# Fitting a Nanobody to an Actinomycete Ester Cyclase

The target is an ester cyclase from Actinomycetes, and the sequence used here may be just one domain of the protein. The site of interest combines a helical surface with neighboring loops and strands.

Target sequence: MTDDHAVEQANAEITRRWFTGGWTTDPDMADDVFSPQFRTNGLLVGVRGPLETVRRRLAAFPDLETEIEDLISAADKVVVRVRWTGTQTGDYSGVPAGGKRVEVRVMSIWRFAEGKVVDNWTIQDQFSLLQQTGYLSQDLTTAQGRRYAAAD

The binder is a nanobody, a single antibody domain whose variable loops are called CDR1, CDR2 and CDR3. Its residues are numbered sequentially along the chain, not by an antibody scheme.

Starting nanobody: QVQLVESGGGSVQAGGSLRLSCAASGVDISEANLGWFRQAPGKQREFVAAINPEGDSTYYADSVKGRFTITRDNAKNTMYLQMDSLKPEDTAVYYCNARDVRKDTPVRIYWGQGTQVTVSS

Backbone model:
Amino acid sequence: MTDDHAVEQANAEITRRWFTGGWTTDPDMADDVFSPQFRTNGLLVGVRGPLETVRRRLAAFPDLETEIEDLISAADKVVVRVRWTGTQTGDYSGVPAGGKRVEVRVMSIWRFAEGKVVDNWTIQDQFSLLQQTGYLSQDLTTAQGRRYAAAD
Amino acid sequence: QVQLVESGGGSVQAGGSLRLSCAASGVDISEANLGWFRQAPGKQREFVAAINPEGDSTYYADSVKGRFTITRDNAKNTMYLQMDSLKPEDTAVYYCNARDVRKDTPVRIYWGQGTQVTVSS
Repeated sequence: MTDDHAVEQANAEITRRWFTGGWTTDPDMADDVFSPQFRTNGLLVGVRGPLETVRRRLAAFPDLETEIEDLISAADKVVVRVRWTGTQTGDYSGVPAGGKRVEVRVMSIWRFAEGKVVDNWTIQDQFSLLQQTGYLSQDLTTAQGRRYAAAD
Repeated sequence: QVQLVESGGGSVQAGGSLRLSCAASGVDISEANLGWFRQAPGKQREFVAAINPEGDSTYYADSVKGRFTITRDNAKNTMYLQMDSLKPEDTAVYYCNARDVRKDTPVRIYWGQGTQVTVSS
């Protein structure tokens, strides 16, 4: 249906605008994107949840950049594969800053209702993040595998 | 409302020194993470140096380690970048950055307008 396709395109556009950093120039954008009843992984966080996520990242990674690697909009959902990068110059997730550059991948499923995001099911590659910051040893693989993969 | 104003840029011969200043107004930088970034023509903006609010942790890009020193003077609401042993590769517009990340306020990120540094061989 043409109307269904238009809704899917609108949801995709909202998703793209959020991840391209529109909120850094328009802090009120979060109210337009997220429902007050917004849940992340089942937890009710409202509009403040996404804002807090951005705050923590920007506090620690002043050169934060985000790129959508893939986006699929179907029915009331948008699936997004996102990569973000930055140099850690502030504490983050309990890890002291070490000045390391990181590249972190996130996969998320957003559910829309009435033009706003109401659910986010998301996973971040936290293990890779912790290795890249130096908090976790790159030797945490098996001894045989680590030696063969030590280029990283 | 918040302004970061860089100064101290200019032209210098390779091997020379410059000291950049970033004066803040409209925000108290004493609790902010501060940094310097640079952008050469046709290149992406790159990280140069950063300093935490307490002033006891500093970070530098590999290309400038040992040559550049970031400091902050909270009483003057100003941060500095001392650039020694300058190379032609250091030619760029230098931007100061402040992130006010106090938990009880909205995220605030401020960039200066930039100051040109030109290093001739």

All structures and binding changes described here are computational predictions, not experimental observations. Each variant is made from the working design, the best so far, and compared with it. The starting nanobody has no reliable pose on the target.

## CDR3 and the helical surface

The first variant, Val101Thr + Val107Ile, replaces two CDR3 valines whose contacts are unknown for lack of a pose. It is predicted to bind better and becomes the working design. Thr101 rests against the target's Leu58 and Ala59, and Ile107 against its Arg55. Threonine keeps valine's branched shape while adding a hydroxyl, and isoleucine extends the hydrocarbon surface. Either could improve the fit, but the pair cannot be separated here.

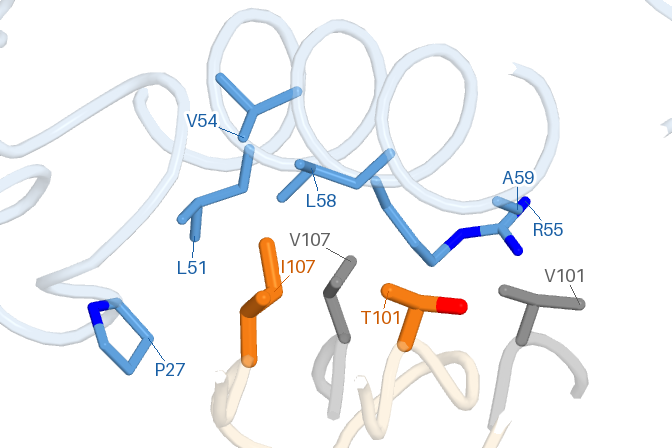
Val101Thr + Val107Ile near the target's Arg55, Leu58 and Ala59, with old side chains in gray, new ones in orange and target residues in blue. The close-ups each come from a single predicted structure, whose polar contacts are dashed; some don't hold up in repeat predictions, and the text doesn't count them.

Ile109Arg changes a CDR3 residue that lies against the target's Thr24 and Leu58. This variant ranks better and is carried forward. Arg109 keeps the Leu58 contact, hydrogen-bonds to the target backbone at Pro62 and Leu64, and forms a salt bridge with Glu65. The binder's Arg99 also comes to rest on Leu58. Arginine probably suits this spot because its hydrocarbon stem covers the leucine while its charged tip reaches polar partners that isoleucine cannot use.

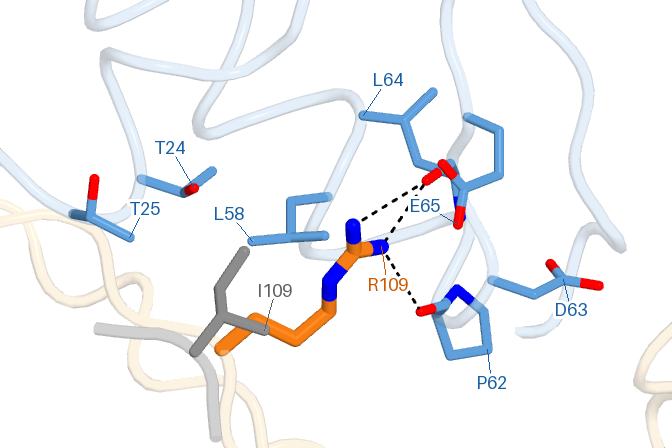
Ile109Arg with the target's Thr24, Leu58, Pro62, Leu64 and Glu65.

## Around the target's helix and loops

In Tyr59Trp + Arg102Asn, the original CDR2 tyrosine touches the target's Thr89 and Ala97, and the CDR3 arginine bonds through its backbone to the target's Arg55. The variant is predicted to bind far worse, with no dependable pose, and is discarded. Tryptophan may be too bulky for the tyrosine's place, or asparagine may change the shape of CDR3.

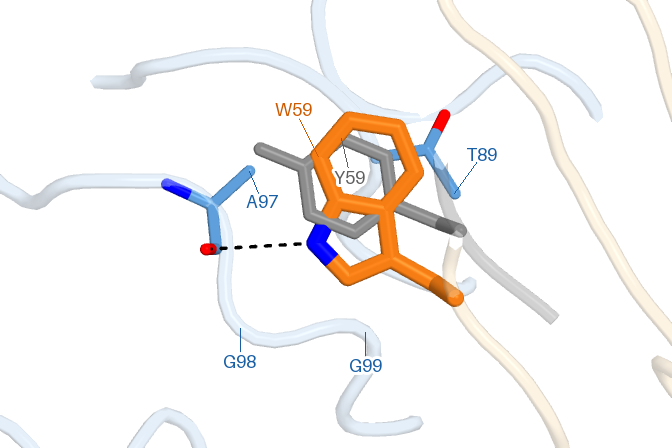
Tyr59Trp beside the target's Thr89, Ala97, Gly98 and Gly99.

Asn33Asp + Thr101Val puts a negative charge on a CDR1 residue that only grazes the target's Ala59. It also restores valine at 101, where threonine contacts the target's Leu58 and Ala59 and makes a backbone hydrogen bond to Arg55. The pair ranks far worse, and the model can no longer place the nanobody with confidence. The new charge or the missing hydroxyl could be responsible.

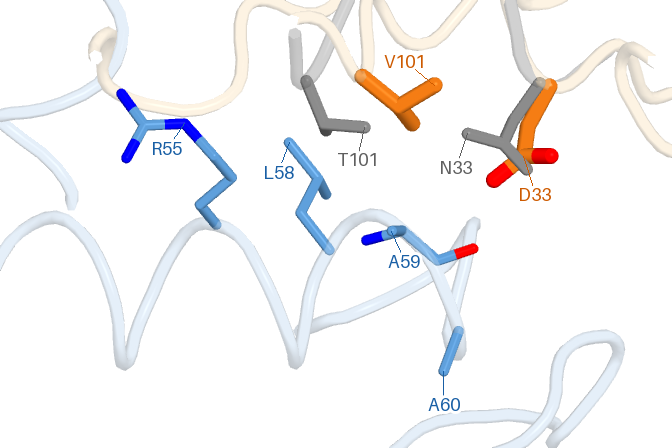
Asn33Asp + Thr101Val, laid onto the earlier design's pose, near the target's Arg55, Leu58, Ala59 and Ala60.

Arg99His alters a CDR3 residue that hydrogen-bonds to the backbone of the target's Leu58 and lies across Leu58 and Pro62. By the model, this variant is far less likely to bind, and it has no settled pose. Histidine is shorter and usually neutral, so it probably cannot match arginine's reach to the backbone at the end of the helix. Arg99 stays.

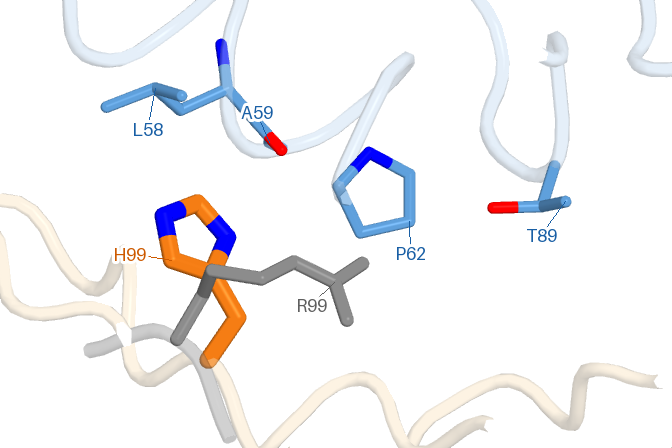
Arg99His with the target's Leu58, Ala59, Pro62 and Thr89.

Asn33Gln + Ile107Leu lengthens the residue that brushes the target's Ala59 and reshapes the one nestled among its Trp23, Leu51, Val54 and Arg55. Predicted binding is far worse, and no convincing complex emerges. Leucine branches farther from the backbone than isoleucine and may fit this largely hydrophobic patch poorly, although the glutamine could equally be at fault.

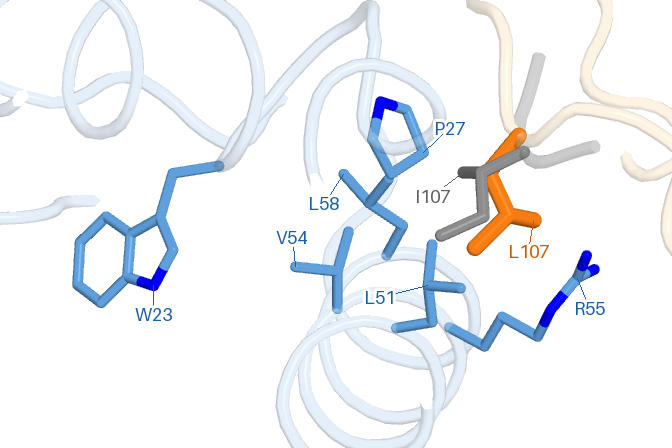
Ile107Leu among the target's Trp23, Leu51, Val54 and Arg55.

## Along the CDR3 loop and beside it

Lys103Arg exchanges one positive side chain for another where the lysine only skims the target's Glu52 and Arg55. The variant ranks about the same and is not adopted. Arg103 does form a salt bridge with Glu52 and leans on Arg55. Exposed salt bridges compete with water and often contribute little, which may explain the unchanged ranking.

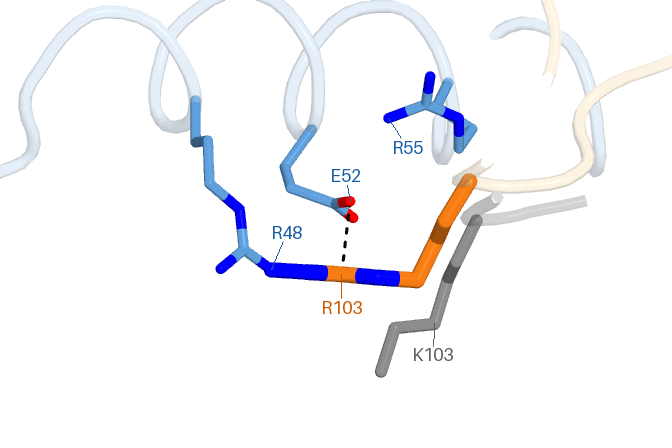
Lys103Arg near the target's Arg48, Glu52 and Arg55.

Asn97Ile + Arg108Phe makes two CDR3 positions hydrophobic. The asparagine has only marginal contact with the target's Pro62, while the arginine rests on its Pro27. This variant is predicted to bind far more weakly and lacks a reliable pose. Either substitution might disturb the loop's conformation, but the contacts do not identify a cause.

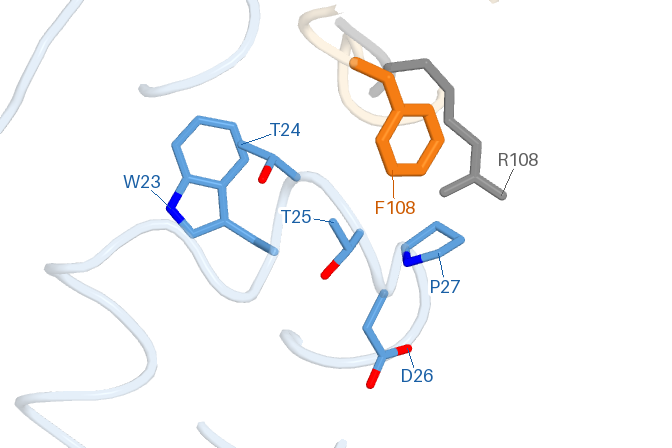
Arg108Phe beside the target's Trp23, Thr24, Thr25, Asp26 and Pro27.

Thr101Asn + Ile107Met changes the binder residues that sit on the target's Leu58 and Ala59 and on the patch around its Trp23. The result ranks far worse, with the placement left uncertain. Both original side chains branch close to the backbone, which limits their motion. Losing that compact shape is a plausible cost at either position.

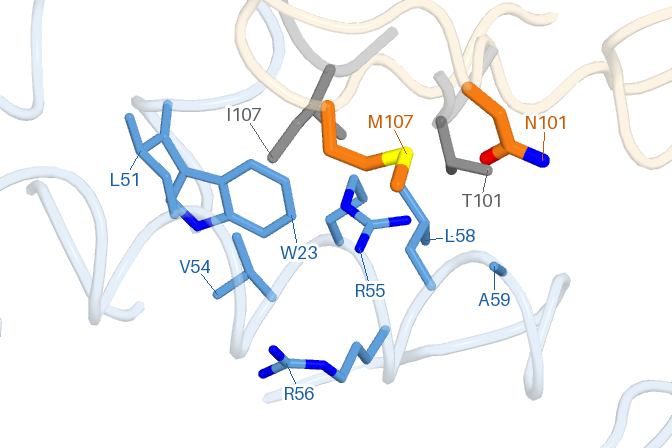
Thr101Asn + Ile107Met with the target's Trp23, Leu51, Val54, Arg55, Leu58 and Ala59.

Asn33Ile, made alone, replaces the CDR1 residue that lightly touches the target's Ala59. The model rates it far less likely to bind and finds no trustworthy pose. So faint a contact does not explain the loss. Asparagine's small, neutral amide may instead support the binder's own loops, a role that aspartate and glutamine might also fill poorly. Position 33 could therefore account for the earlier losses in which it was changed.

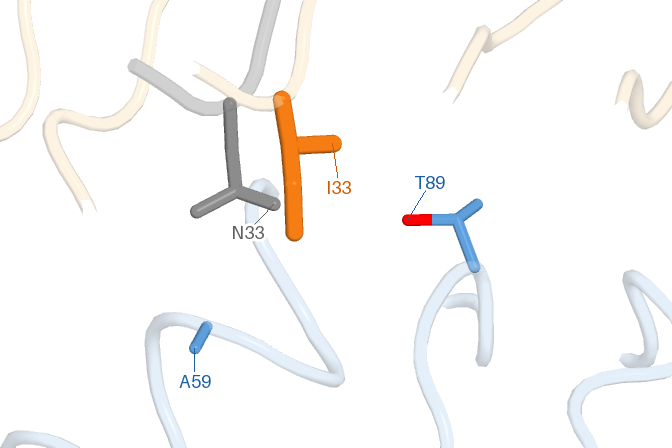
Asn33Ile near the target's Ala59 and Thr89.

Thr101Ser + Pro106Lys removes a methyl group from the residue on the target's Leu58 and Ala59, and replaces a CDR3 proline that touches its Pro27. The variant is predicted to bind far worse, again without a clear pose. Serine offers less packing surface and lysine lacks proline's rigidity, so either may loosen the fit. The working design keeps both original residues.

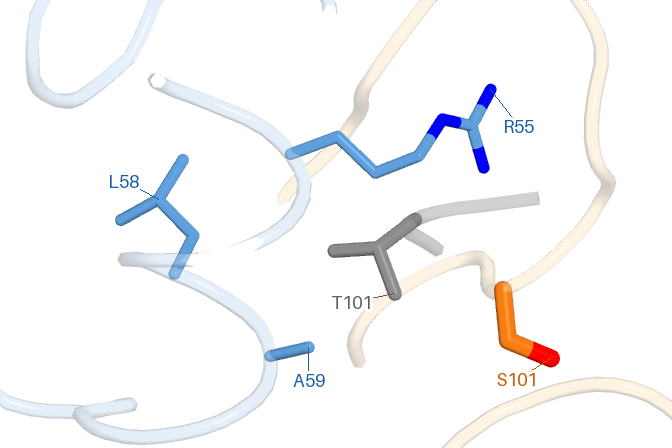
Thr101Ser with the target's Arg55, Leu58 and Ala59.

## The tip and flank of CDR3

Thr105Ser trims a residue whose backbone hydrogen-bonds to the target's Arg55. Predicted binding is essentially unchanged, so threonine stays. Serine makes the same bond, as expected for an interaction that does not use the side chain.

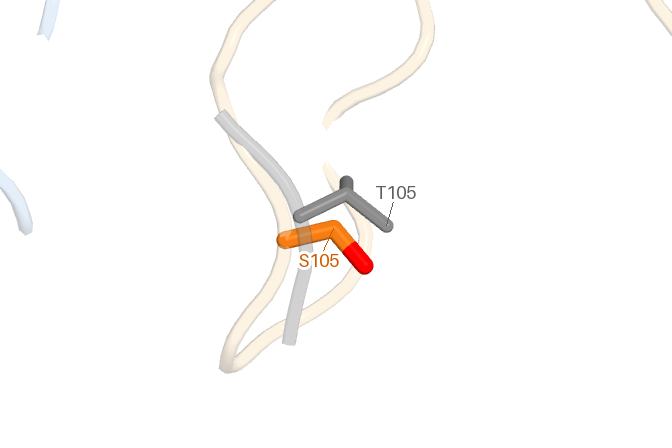
Thr105Ser, with no target residue close enough to be drawn.

Lys103Arg + Arg108Thr revisits the lysine near the target's Glu52 and Arg55 and shortens the arginine on its Pro27. This combination is predicted to bind more tightly and becomes the working design. The contacts hardly explain why. Arg103 now lies near the like charge of the target's Arg48, Thr108 only grazes Leu58, and the binder's Ile107 loses touch with Val54. Since Lys103Arg alone made little difference, the gain probably comes from Thr108 or from the pairing, perhaps through loop shape.

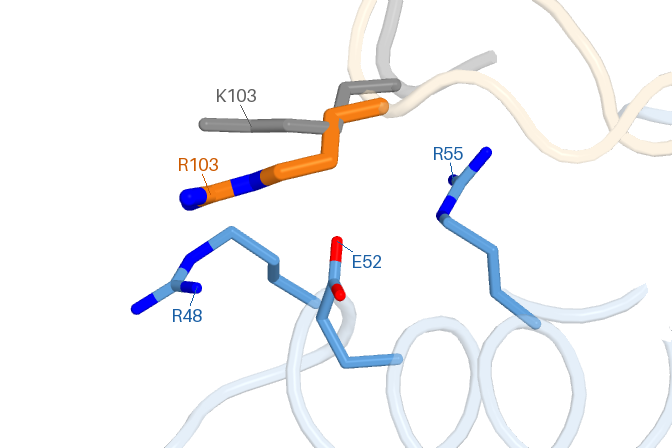
Lys103Arg with the target's Arg48, Glu52 and Arg55.

Asp104Gly removes a side chain that has no persistent contact with the target. The variant ranks better and is kept. Gly104 makes no lasting contact either, but the backbone hydrogen bond from the binder's Thr101 to the target's Arg55, seen in earlier models, returns. Glycine allows backbone angles that other residues resist and may help the loop turn. Removing a negative charge could also contribute.

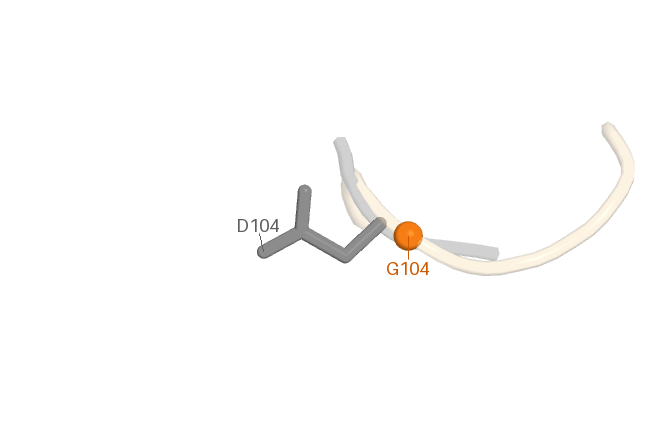
Asp104Gly, with no target residue near enough to appear.

Thr108Glu places a negative charge where threonine makes slight contact with the target's Leu58. It ranks far worse, with no well-defined pose, and is rejected. Length alone is an unlikely reason, because arginine was accommodated here. Charge is a better candidate: that arginine touched the target's Pro27, which lies between Asp26 and Asp28, and these could repel a glutamate.

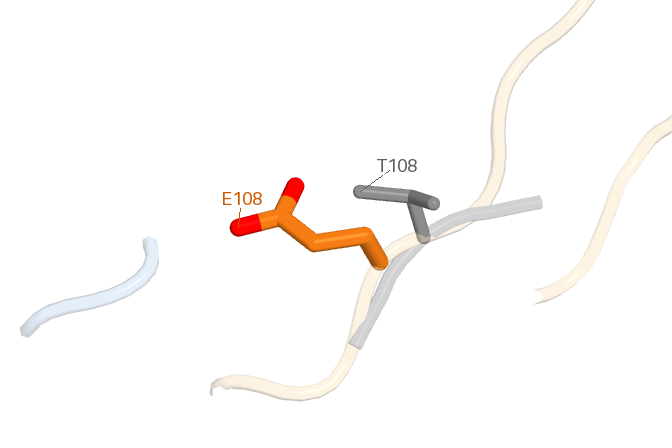
Thr108Glu, with no target residue within drawing range.

Ala32Leu + Thr105Ser enlarges a CDR1 residue with no steady target contact and again trims the threonine whose backbone bonds to the target's Arg55. The model ranks it about level with the working design, which is retained. Leu32 finds no regular partner and Ser105 preserves the bond, suggesting that neither side chain matters much to the interface.

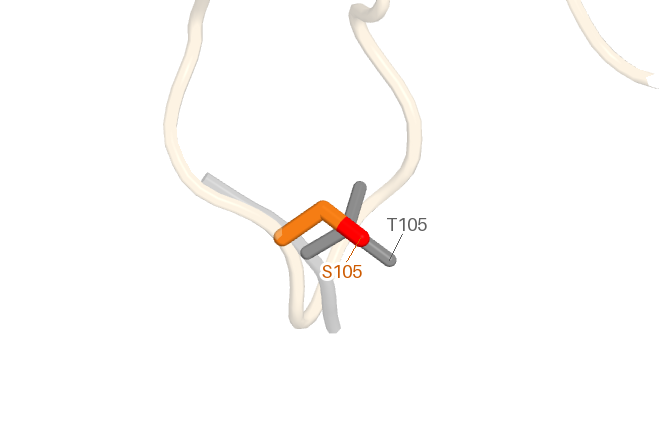
Thr105Ser, with no target residue close enough to show.

## The assembled interface

The best design carries Val101Thr + Lys103Arg + Asp104Gly + Val107Ile + Arg108Thr + Ile109Arg. It ranks far better than the starting nanobody, and its predicted interface is moderately confident.

Final nanobody: QVQLVESGGGSVQAGGSLRLSCAASGVDISEANLGWFRQAPGKQREFVAAINPEGDSTYYADSVKGRFTITRDNAKNTMYLQMDSLKPEDTAVYYCNARDTRRGTPITRYWGQGTQVTVSS

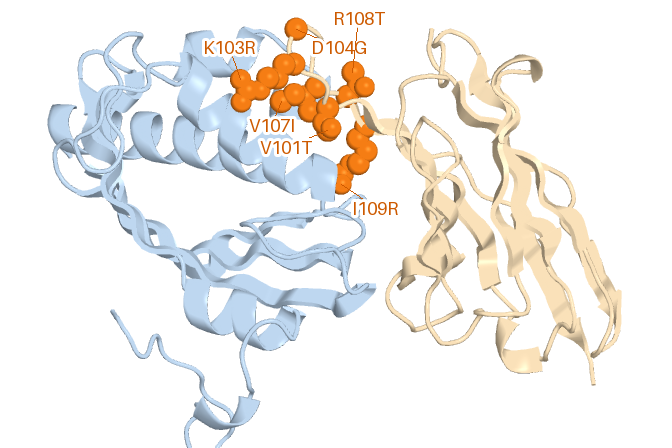
The whole final complex, with the target in pale blue, the binder in pale orange and side chains that differ from the start as orange spheres.

## What the target wants from a binder

The predictions favor a CDR3 that lies along the target's helix from Leu51 to Ala59. Long hydrogen-bond donors suit binder positions 99 and 109. Both arginines cover the target's Leu58 and reach its backbone, Arg99 at Leu58 and Ala59, and Arg109 at Pro62 and Leu64. Compact, branched side chains appear to suit 101 and 107, with threonine on the target's Leu58 and Ala59 and isoleucine against its Trp23, Leu51 and Arg55, although neither position was changed alone.

The backbone of binder residues 101, 102 and 105 bonds to the target's Arg55, so loop shape probably matters too. The model favors glycine at 104 and, alongside Arg103, threonine at 108. Arg103 pairs with the target's Glu52 in the final complex, but that salt bridge brought no clear gain when tested alone.

Outside CDR3, the binder's Tyr59 packs against and hydrogen-bonds to the target's backbone at Gly98 and Gly99. Framework aromatics extend the surface: Phe37 meets the target's Pro62 and Asp63, Phe47 its Thr87 and Thr89, and Trp111 its Asp63.

The clearest substitutions to avoid are histidine at 99, isoleucine at 33 and glutamate at 108, each predicted to weaken binding greatly on its own. The last two show that even a position with little target contact can be sensitive, and the predictions favor leaving Asn33 in place.